# A two-helix minibinder against an IclR helix-turn-helix domain protein

## The covered surface

The binder covered a largely greasy surface on its target, the IclR helix-turn-helix domain-containing protein from Oxalobacteraceae. Nonpolar and aromatic side chains formed its middle, with charged and polar residues around them. Proteins of the IclR family are typically bacterial transcription regulators that bind DNA. Structures and binding labels alike were computed; no experimental measurement stands behind any of them.

Target sequence: MGTVEDYIFGSSGLHDRFFATTEILAKLVSSAPRSVSITQLEEATGRPAKELSKLCASLTRASLLRPDPQAPGRWLLTCEASMVTLEDVFRCVLAEHQGRSKSASKHPAERVPNDVDLLMMQAMIAINQSVFKHLRQFSLDRLKISAAGMFPTPRHTMQGAFAERAFDVAFT

Starting binder, 64 residues: NPIKKFFRKMAKFFSFLMRLFDLLMRSSSSGSNDEIIRKFSEMFKDLFRQFLEVLKKFRKIEKN

Predicted starting complex, target first:
């Protein structure tokens, strides 16, 4: 129901939190049924323990994680991995990032939107909806991290060049 | 300057997509890579088409 204008187009901090959360969840899926420690999360994500501890606490509040009752300082998934999609993860991170956002929180219009403003708003809504449609095709149970070295070292230049070419065409 | 604002948002968006692709490729089980590449290609193609349509509509508004 609420506005989706800034969902995917939100801050870099929101995006980074989504990726960090997804990396944590991927490690938990890979390790299931064994719980995972902060140290294991550090090794898997390359992120600082302080950041990971905050994220695990946030995910516990969102009921995606629970502490292992038999091993303090270790975490387990609360949900079946097949029942949670990347859309669910993003919406969870978004809700935690924005705090409570009233559905009646209107855009305080400083000025009357013109045709360009409406076009851009409609475009961002449509793009967000399309992205979420695709994200829901990726459930957590598909995010297993297999043995080290399994993931080929992708050429960053090739991936970045593809995105840059698409961006450059759109700008001209 | 709504056009520059839109392009800046689109640049962040494509950056997000590239990070997502990298994550999915690093996190996939062996034998899922072709499926991930296919799904991501469909998503990227779909979104690029939508982006181009927005640019065409914007140019039409500016001309009229």
């Amino acid at each position: 129901m609420g506005t989706v204008e800034d969902y995917i187009f939100g801050s870099s901090g929101l995006h980074d939190r989504f990726f960090a959360t997804t990396e944590i969840l991927a490690k938990l899926v890979s390790s299931a049924p064994r719980s995972v420690s902060i140290t294991q999360l550090e090794e898997a994500t390359g992120r600082p323990a302080k950041e990971l501890s905050k994220l695990c606490a946030s995910l516990t509040r969102a009921s995606l994680l629970r502490p292992d009752p038999q091993a303090p300082g270790r975490w387990l998934l609360t949900c079946e991995a097949s029942m949670v999609t990347l859309e669910d993860v993003f919406r969870c991170v978004l809700a935690e990032h924005q705090g409570r956002s009233k559905s009646a929180s209107k855009h305080p219009a400083e000025r009357v939107p013109n045709d360009v403003d409406l076009l851009m708003m409609q475009a961002m809504i449509a793009i967000n909806q399309s992205v979420f449609k695709h994200l829901r095709q990726f459930s957590l149970d598909r995010l297993k991290i297999s043995a080290a070295g399994m993931f080929p070292t992708p050429r960053h230049t090739m991936q970045g060049a593809f995105a840059e070419r698409a961006f450059d065409v759109a700008f001209t | 300057n709504p056009i520059k604002k839109f392009f800046r948002k689109m640049a962040k968006f494509f950056s997000f997509l590239m990070r997502l692709f990298d994550l999915l490729m690093r996190s996939s089980s062996s034998g899922s890579n072709d499926e991930i590449i296919r799904k991501f290609s469909e998503m990227f193609k779909d979104l690029f088409r939508q982006f181009l349509e927005v640019l065409k509509k914007f140019r039409k508004i500016e001309k009229n």

In the starting model, binder helix 1 laid Phe6, Met10, Phe13 and Phe16 along target Ile8, Phe9, Phe18, Phe19 and Ile127. Binder helix 2 placed Leu47, Val54, Phe58 and Ile61 against target Val116, Leu119, Ala123, Ile127 and Val131. Salt bridges joined binder Lys9, Arg19 and Glu35 to target Asp6, Asp16 and Arg142. This design was the first parent. Each variant was compared with the parent of its time, which was replaced only when a variant scored above it.

## The far end of helix 2 and the outer face of helix 1

The first variant combined Met25→Asp + Phe48→Lys + Ile61→Tyr. It underperformed the parent in silico, and the parent was kept. Ile61, near the end of binder helix 2, had lain against target Asp115, Val116 and Leu119; Tyr61 gained a hydrogen bond to Asp115 but lost Leu119. Asp25 came only marginally near target Arg155, and position 48 had no lasting contact before or after. The more polar Tyr may have suited this greasy patch less well than Ile, though the three substitutions were not separated.

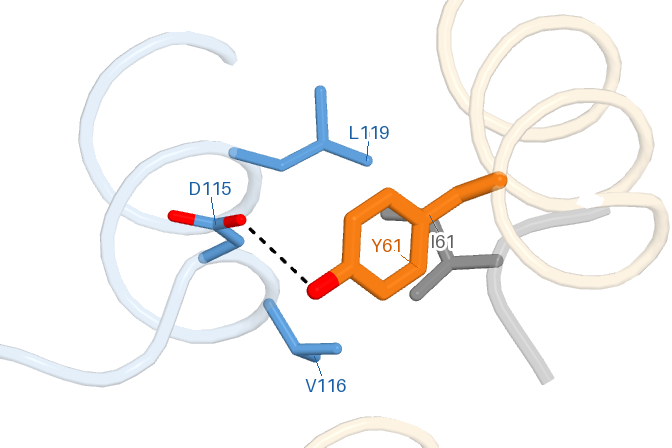
Close-up of Ile61→Tyr, with the old side chain in gray, the new one in orange, and target Asp115, Val116 and Leu119 in blue. Throughout, dashed lines are the polar contacts of just the one model drawn; a bond that most other predictions lack is treated as absent in the text.

Phe21→Lys + Ser27→Thr + Gln50→Tyr came next. This variant was a poorer predicted binder, so the parent stood. Lys21 lost Phe21's contact with target Gln159. Thr27 kept both its contact with target Leu143 and the backbone-to-backbone hydrogen bond with Lys144. Tyr50 touched target Ala126 as well as Ile127, but the hydrogen bond from Gln50 to Ser130 was gone. Elsewhere, binder Lys39 lost its contacts with target Gln137, and binder Asp46 its hydrogen bond to His134. The reduced polar network may have contributed.

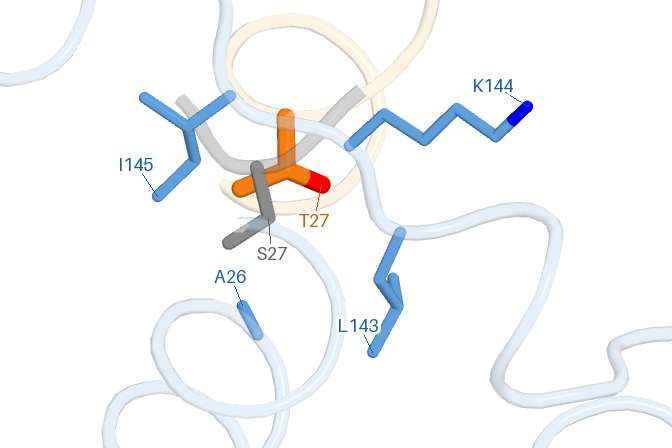
Close-up of Ser27→Thr beside target Ala26, Leu143, Lys144 and Ile145.

In the next variant, Asp22→Phe + Met25→Glu + Ile61→Leu, the changes were predicted to be neutral together, and none was carried forward. Phe22 picked up target Gln159, while Glu25 reached nothing lasting. Leu61 kept all three of Ile61's contacts, with target Asp115, Val116 and Leu119. That fits the similar size and greasiness of Leu and Ile.

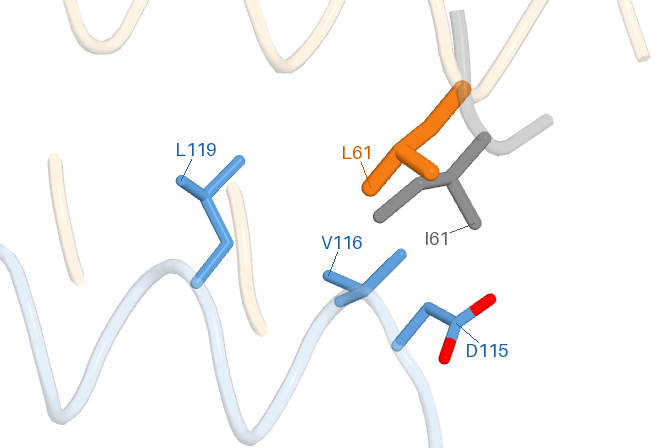
Close-up of Ile61→Leu with target Asp115, Val116 and Leu119.

## The charged rim

Arg19→Lys + Ser30→Gly scored level with the parent in silico, which remained in place. Arg19, on binder helix 1, had formed a salt bridge with target Asp16 and lain against Phe19, with the like-charged Arg47 nearby. Lys19 kept only Phe19. Losing an attraction and a nearby repulsion together may have roughly cancelled out. Position 30 made no lasting contact with either residue, and the binder's modelled placement moved, costing Ser27 its contacts with target Leu143 and Lys144.

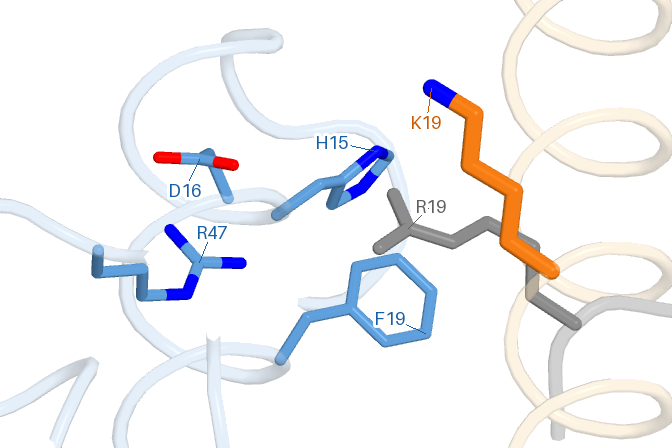
Close-up of Arg19→Lys with target His15, Asp16, Phe19 and Arg47.

The variant Leu23→Thr + Arg26→Phe + Glu35→Ser was also predicted to be neutral, and the parent was retained. Thr23 exchanged target Phe19 and Thr22 for Phe151. Phe26 settled against target Met150 and Pro152, where Arg26 had made only passing contact with its neighbors. Ser35 gave up Glu35's salt bridge with target Arg142. New greasy contact from Phe26 may have offset what was lost at the other two positions.

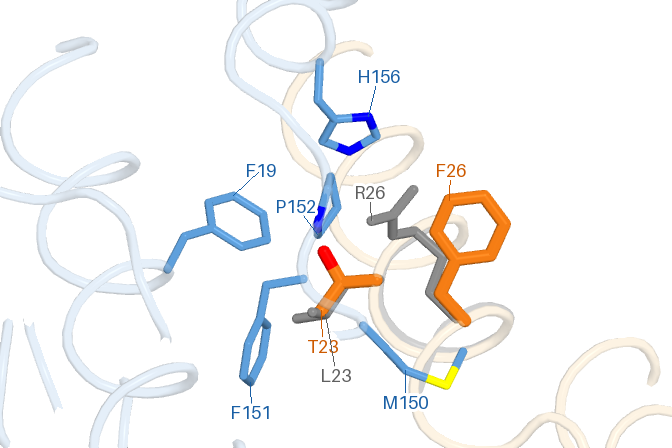
Close-up of Leu23→Thr and Arg26→Phe, the old binder laid onto the new pose, with target Phe19, Met150, Phe151, Pro152 and His156.

Lys9→Asp + Glu35→Gln was a better predicted binder, and both substitutions passed into the new parent. Lys9 had bridged target Asp6 and touched Phe9 and Met124; Asp9 instead lay against Phe9 and Gly10. Gln35 replaced the salt bridge to target Arg142 with a hydrogen bond. The modelled placement also moved: binder Phe6 gained target Phe9, Phe13 gained His15 and Phe58 gained Leu119, while Met10, Phe16 and Leu20 each lost a contact. These mixed changes did not clearly explain the gain, since two salt bridges had disappeared.

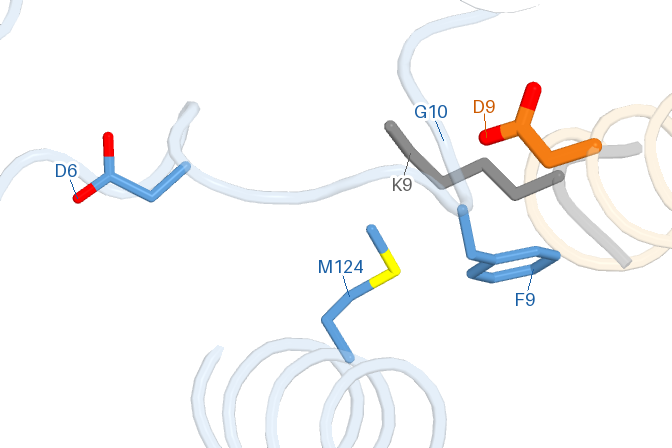
Close-up of Lys9→Asp with target Asp6, Phe9, Gly10 and Met124.

## Helix 1 against Phe18 and Phe19

Phe16→Leu + Val54→Thr was predicted to be neutral against the new parent, and neither change was adopted. Leu16 kept target His15 and Phe18, gained Ile8 and lost Phe19, which binder Leu20 now touched. Thr54 held target Ala123 and added Leu119. Leu is smaller than Phe but still nonpolar, which may be why the exchange was tolerated.

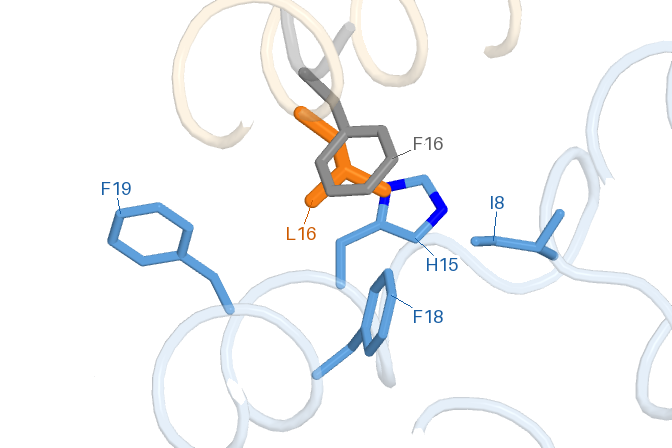
Close-up of Phe16→Leu with target Ile8, His15, Phe18 and Phe19.

With Leu23→Met + Met43→Thr, the variant scored far below the parent in silico, and the parent stayed. Met23 kept target Phe19 and Thr22 but lost Glu23. Thr43, on binder helix 2, still touched target His134 and gained a hydrogen bond to it. As the binder's placement moved, Phe13 lost target His15, Leu24 lost Leu143 and Leu47 lost Val131. These scattered losses pointed in the right direction, but the contacts did not account for so large a drop.

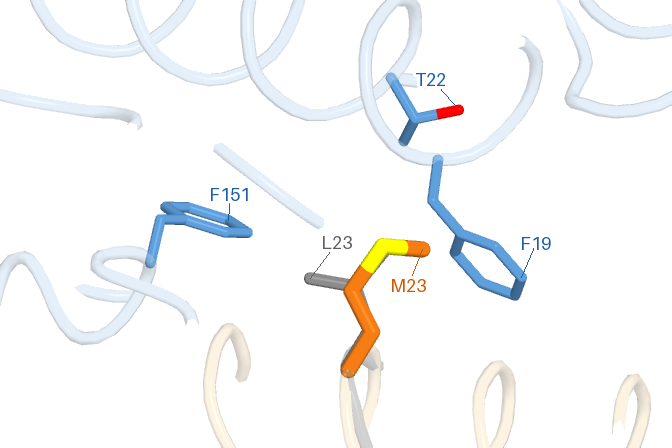
Close-up of Leu23→Met, the old binder laid onto the new pose, with target Phe19, Thr22 and Phe151.

Phe16→Ala + Arg26→Met + Phe51→Trp was predicted to be strongly deleterious, leaving the parent unchanged. Ala16 kept target His15 and Phe19 but lost Phe18. Met26 made only fleeting contacts around target Ile145 to Gly149. Trp51 abandoned Phe51's neighbors, target Phe9 and Ile127, for Phe171. The placement moved too, and binder Pro2 lost target Val116. Ala's small side chain probably left less greasy surface at position 16, though Trp51 may have mattered as much.

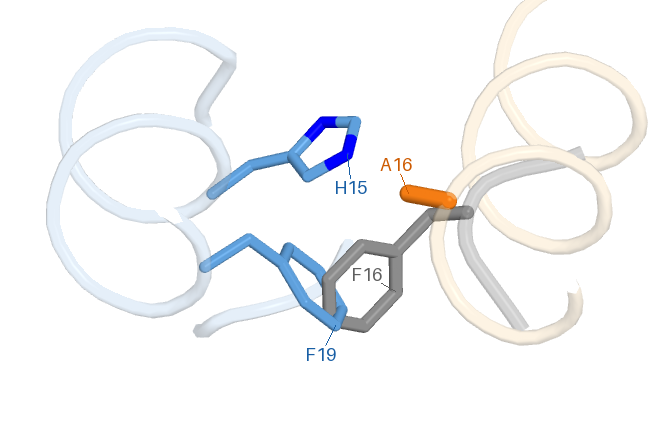
Close-up of Phe16→Ala, the old binder laid onto the new pose, with target His15 and Phe19.

## The turn between the helices

Ser29→Pro + Ser30→Gly made no meaningful difference to predicted binding, and the parent was kept. Both residues sat at the turn, on the edge of the interface. Pro29 brushed target Lys144 where Ser29 had brushed Ile145, and Gly30 came just within reach of Phe162. With so little contact before or after, a flat result was unsurprising.

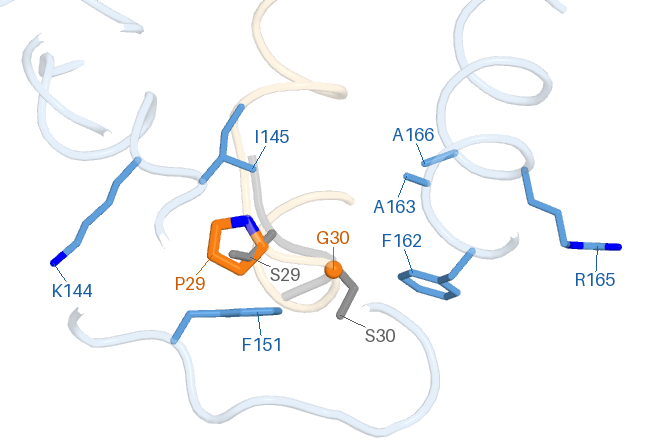
Close-up of Ser29→Pro and Ser30→Gly with target Lys144, Ile145, Phe151, Phe162, Ala163, Arg165 and Ala166.

## The Phe9 and Ile127 core

Phe13→Leu + Gln50→Ile + Ile61→Leu outperformed the parent in silico, and all three were carried forward. Leu13 kept target Ile8, Phe9 and Val131 while losing His15. Ile50 held the same two neighbors as Gln50, target Ala126 and Ile127, and Leu61 again kept Asp115, Val116 and Leu119. The placement moved slightly in the contacts it favored: Leu20 gained target Phe19, Leu24 traded Leu143 for Leu86, and Leu47 gained Ile127, though Phe58 lost Leu119. A nonpolar Ile beside Ala126 and Ile127 may have helped, but the trio was not split.

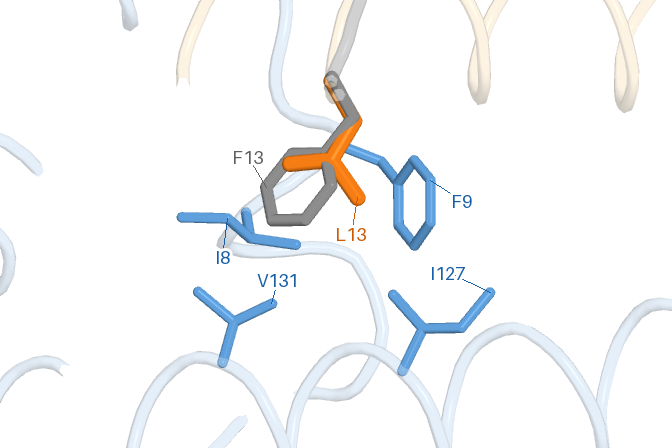
Close-up of Phe13→Leu, the old binder laid onto the new pose, with target Ile8, Phe9, Ile127 and Val131.

Asp46→His + Leu47→Val fell far below this parent in silico, and neither was kept. His46 hydrogen-bonded to target Ser130, whereas Asp46 had bonded to His134. Val47 kept target Ile127 but lost Val131. Binder Leu17, Leu20 and Met43 gained nonpolar contacts, while Pro2 lost Val116, Phe6 lost Ile127 and Leu20 lost Leu86. Val's smaller side chain may have filled the Ile127 and Val131 region less well; the contribution of His46 remained unresolved.

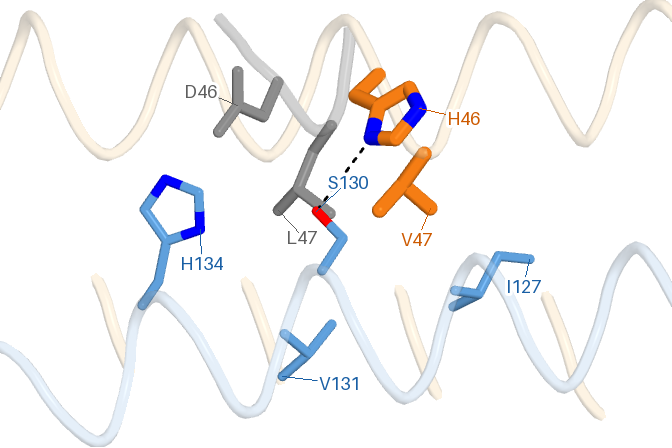
Close-up of Asp46→His and Leu47→Val with target Ile127, Ser130, Val131 and His134.

## Helix 1 beside Leu86 and Phe138

Leu24→Gln + Val54→Pro was a much poorer predicted binder, so the parent held. Gln24 gained a hydrogen bond to target His134 and kept Phe138, but lost Leu86. Pro54 was left with only a glancing contact with target Ala123, and binder Phe40 lost Phe138. Proline commonly disrupts a helix, which may have weighed heavily at a position inside binder helix 2, although Gln24 could have contributed as well.

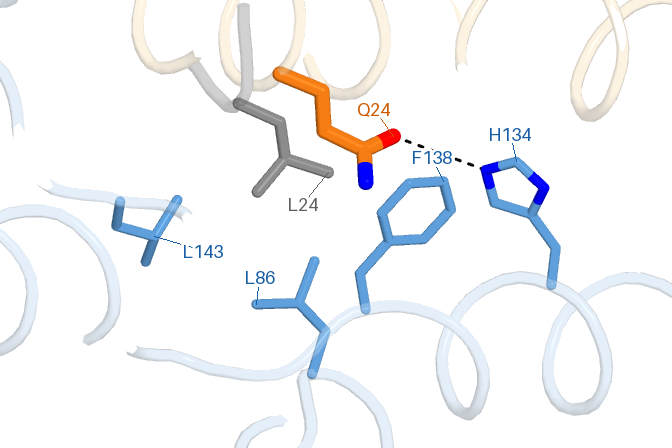
Close-up of Leu24→Gln with target Leu86, His134, Phe138 and Leu143.

Phe16→His + Ile36→Asn was predicted to be deleterious, and the parent was unchanged. His16 kept target His15 and Phe19 and reached Asp16, but lost Ile8, Phe18 and Phe90. Asn36, like Ile36, only grazed target Phe138. The more polar His probably suited the greasy neighbors of position 16 less well than Phe.

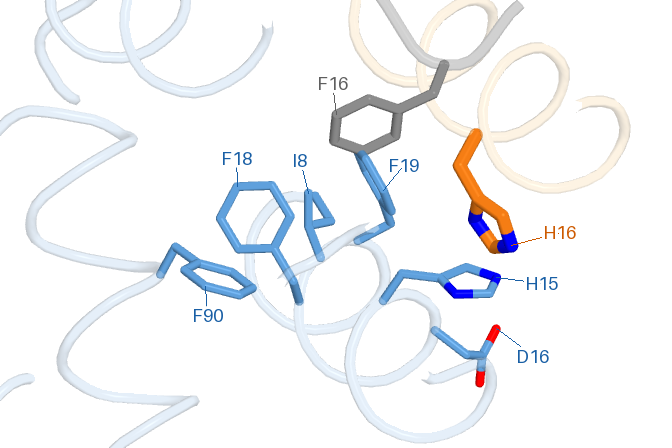
Close-up of Phe16→His with target Ile8, His15, Asp16, Phe18, Phe19 and Phe90.

Phe16→Leu + Leu24→Phe + Ser27→His scored above the parent in silico, and all three entered the new parent. Leu16 kept target Ile8, His15 and Phe18 while giving up Phe19 and Phe90. Phe24 held Leu86 and Phe138 and added Arg142 and Leu143. His27 kept Leu143 and gained Ala26. The larger aromatic at position 24 offered more surface for contact, a plausible but unisolated source of the gain.

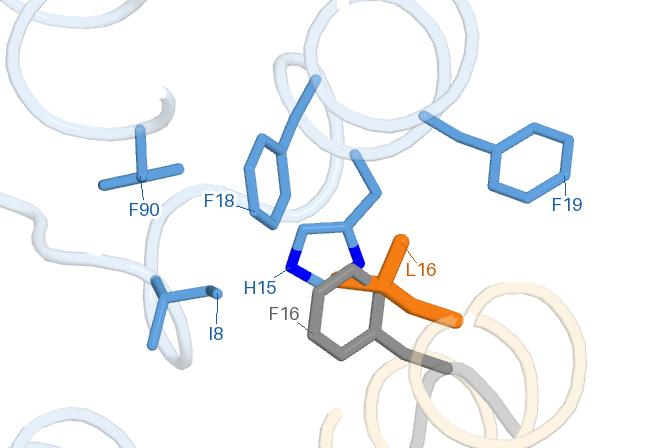
Close-up of Phe16→Leu with target Ile8, His15, Phe18, Phe19 and Phe90.

## The Phe9 side and the Arg142 edge

Leu13→Pro + Gln35→Trp + Glu42→Asp underperformed in silico, and the parent was retained. Pro13 touched target Ile8, Phe9 and Ile127 but lost Val131. Trp35 lay against target Phe138 and Arg142, without Gln35's hydrogen bond to Arg142. Asp42, like Glu42, only skimmed His134. Binder Lys12 gained a hydrogen bond to the backbone of target Phe9, yet Phe6 lost its contact with that residue. Proline's poor fit within a helix may have outweighed the new contacts.

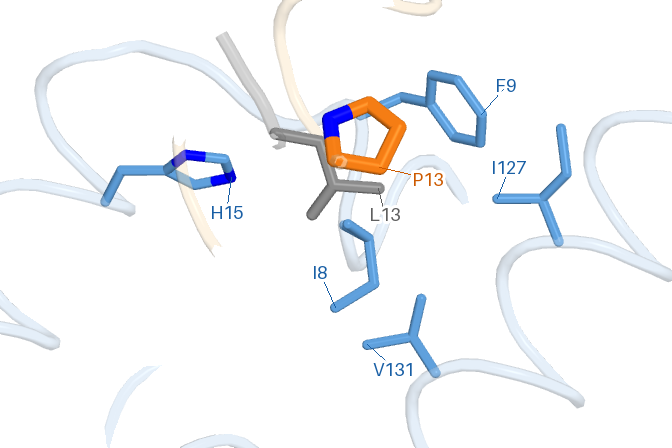
Close-up of Leu13→Pro with target Ile8, Phe9, His15, Ile127 and Val131.

## The completed interface

The best design overall was the parent carrying Lys9→Asp, Phe13→Leu, Phe16→Leu, Leu24→Phe, Ser27→His, Glu35→Gln, Gln50→Ile and Ile61→Leu. It scored far above the starting binder in silico, with a confidently predicted interface.

Final binder: NPIKKFFRDMAKLFSLLMRLFDLFMRHSSSGSNDQIIRKFSEMFKDLFRIFLEVLKKFRKLEKN

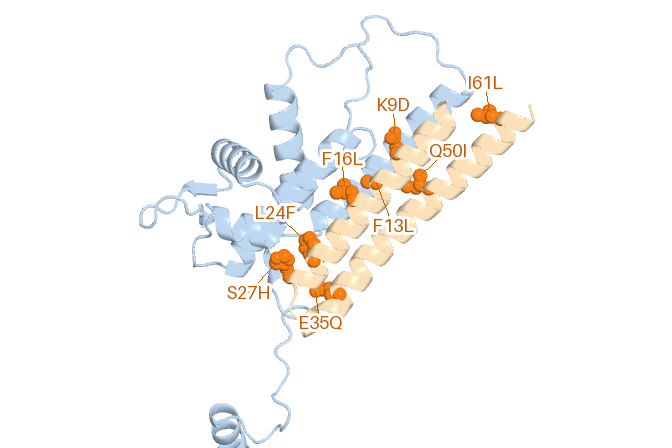
The whole final complex, with the target in pale blue, the binder in pale orange, and the side chains that differ from the start as orange spheres.

## What this target wants from a binder

The predictions favored a continuous nonpolar face on both helices. On helix 1, Phe6, Met10, Leu13, Leu16, Leu20, Leu23 and Phe24 carried the contact with target Ile8, Phe9, Phe18, Phe19 and Phe138. On helix 2, Leu47, Ile50, Val54, Phe58 and Leu61 did the same along target Val116, Leu119, Ala123, Ile127 and Val131.

Position 16 gave the most repeated evidence: Phe and Leu both served, while Ala and His appeared only in variants that scored lower. Position 61 accepted Ile or Leu, with Tyr appearing in a poorer variant. Phe at 24 and Ile at 50 belonged to improved combinations, but neither was tested alone.

At the rim, the predictions favored polar partners without demanding salt bridges. Gln35 hydrogen-bonded to target Arg142, and in the final model Asp46 paired with Lys133 and His134. Lys in place of Arg19 was neutral in its variant, as was Ser in place of Glu35. The turn at 29 and 30 tolerated change and offered little contact to build on.

The predictions advised against proline within the helices, as at 13 and 54, and against shrinking or adding polarity to the side chains that meet the greasy core. Those cautions remain provisional, because every variant changed more than one residue.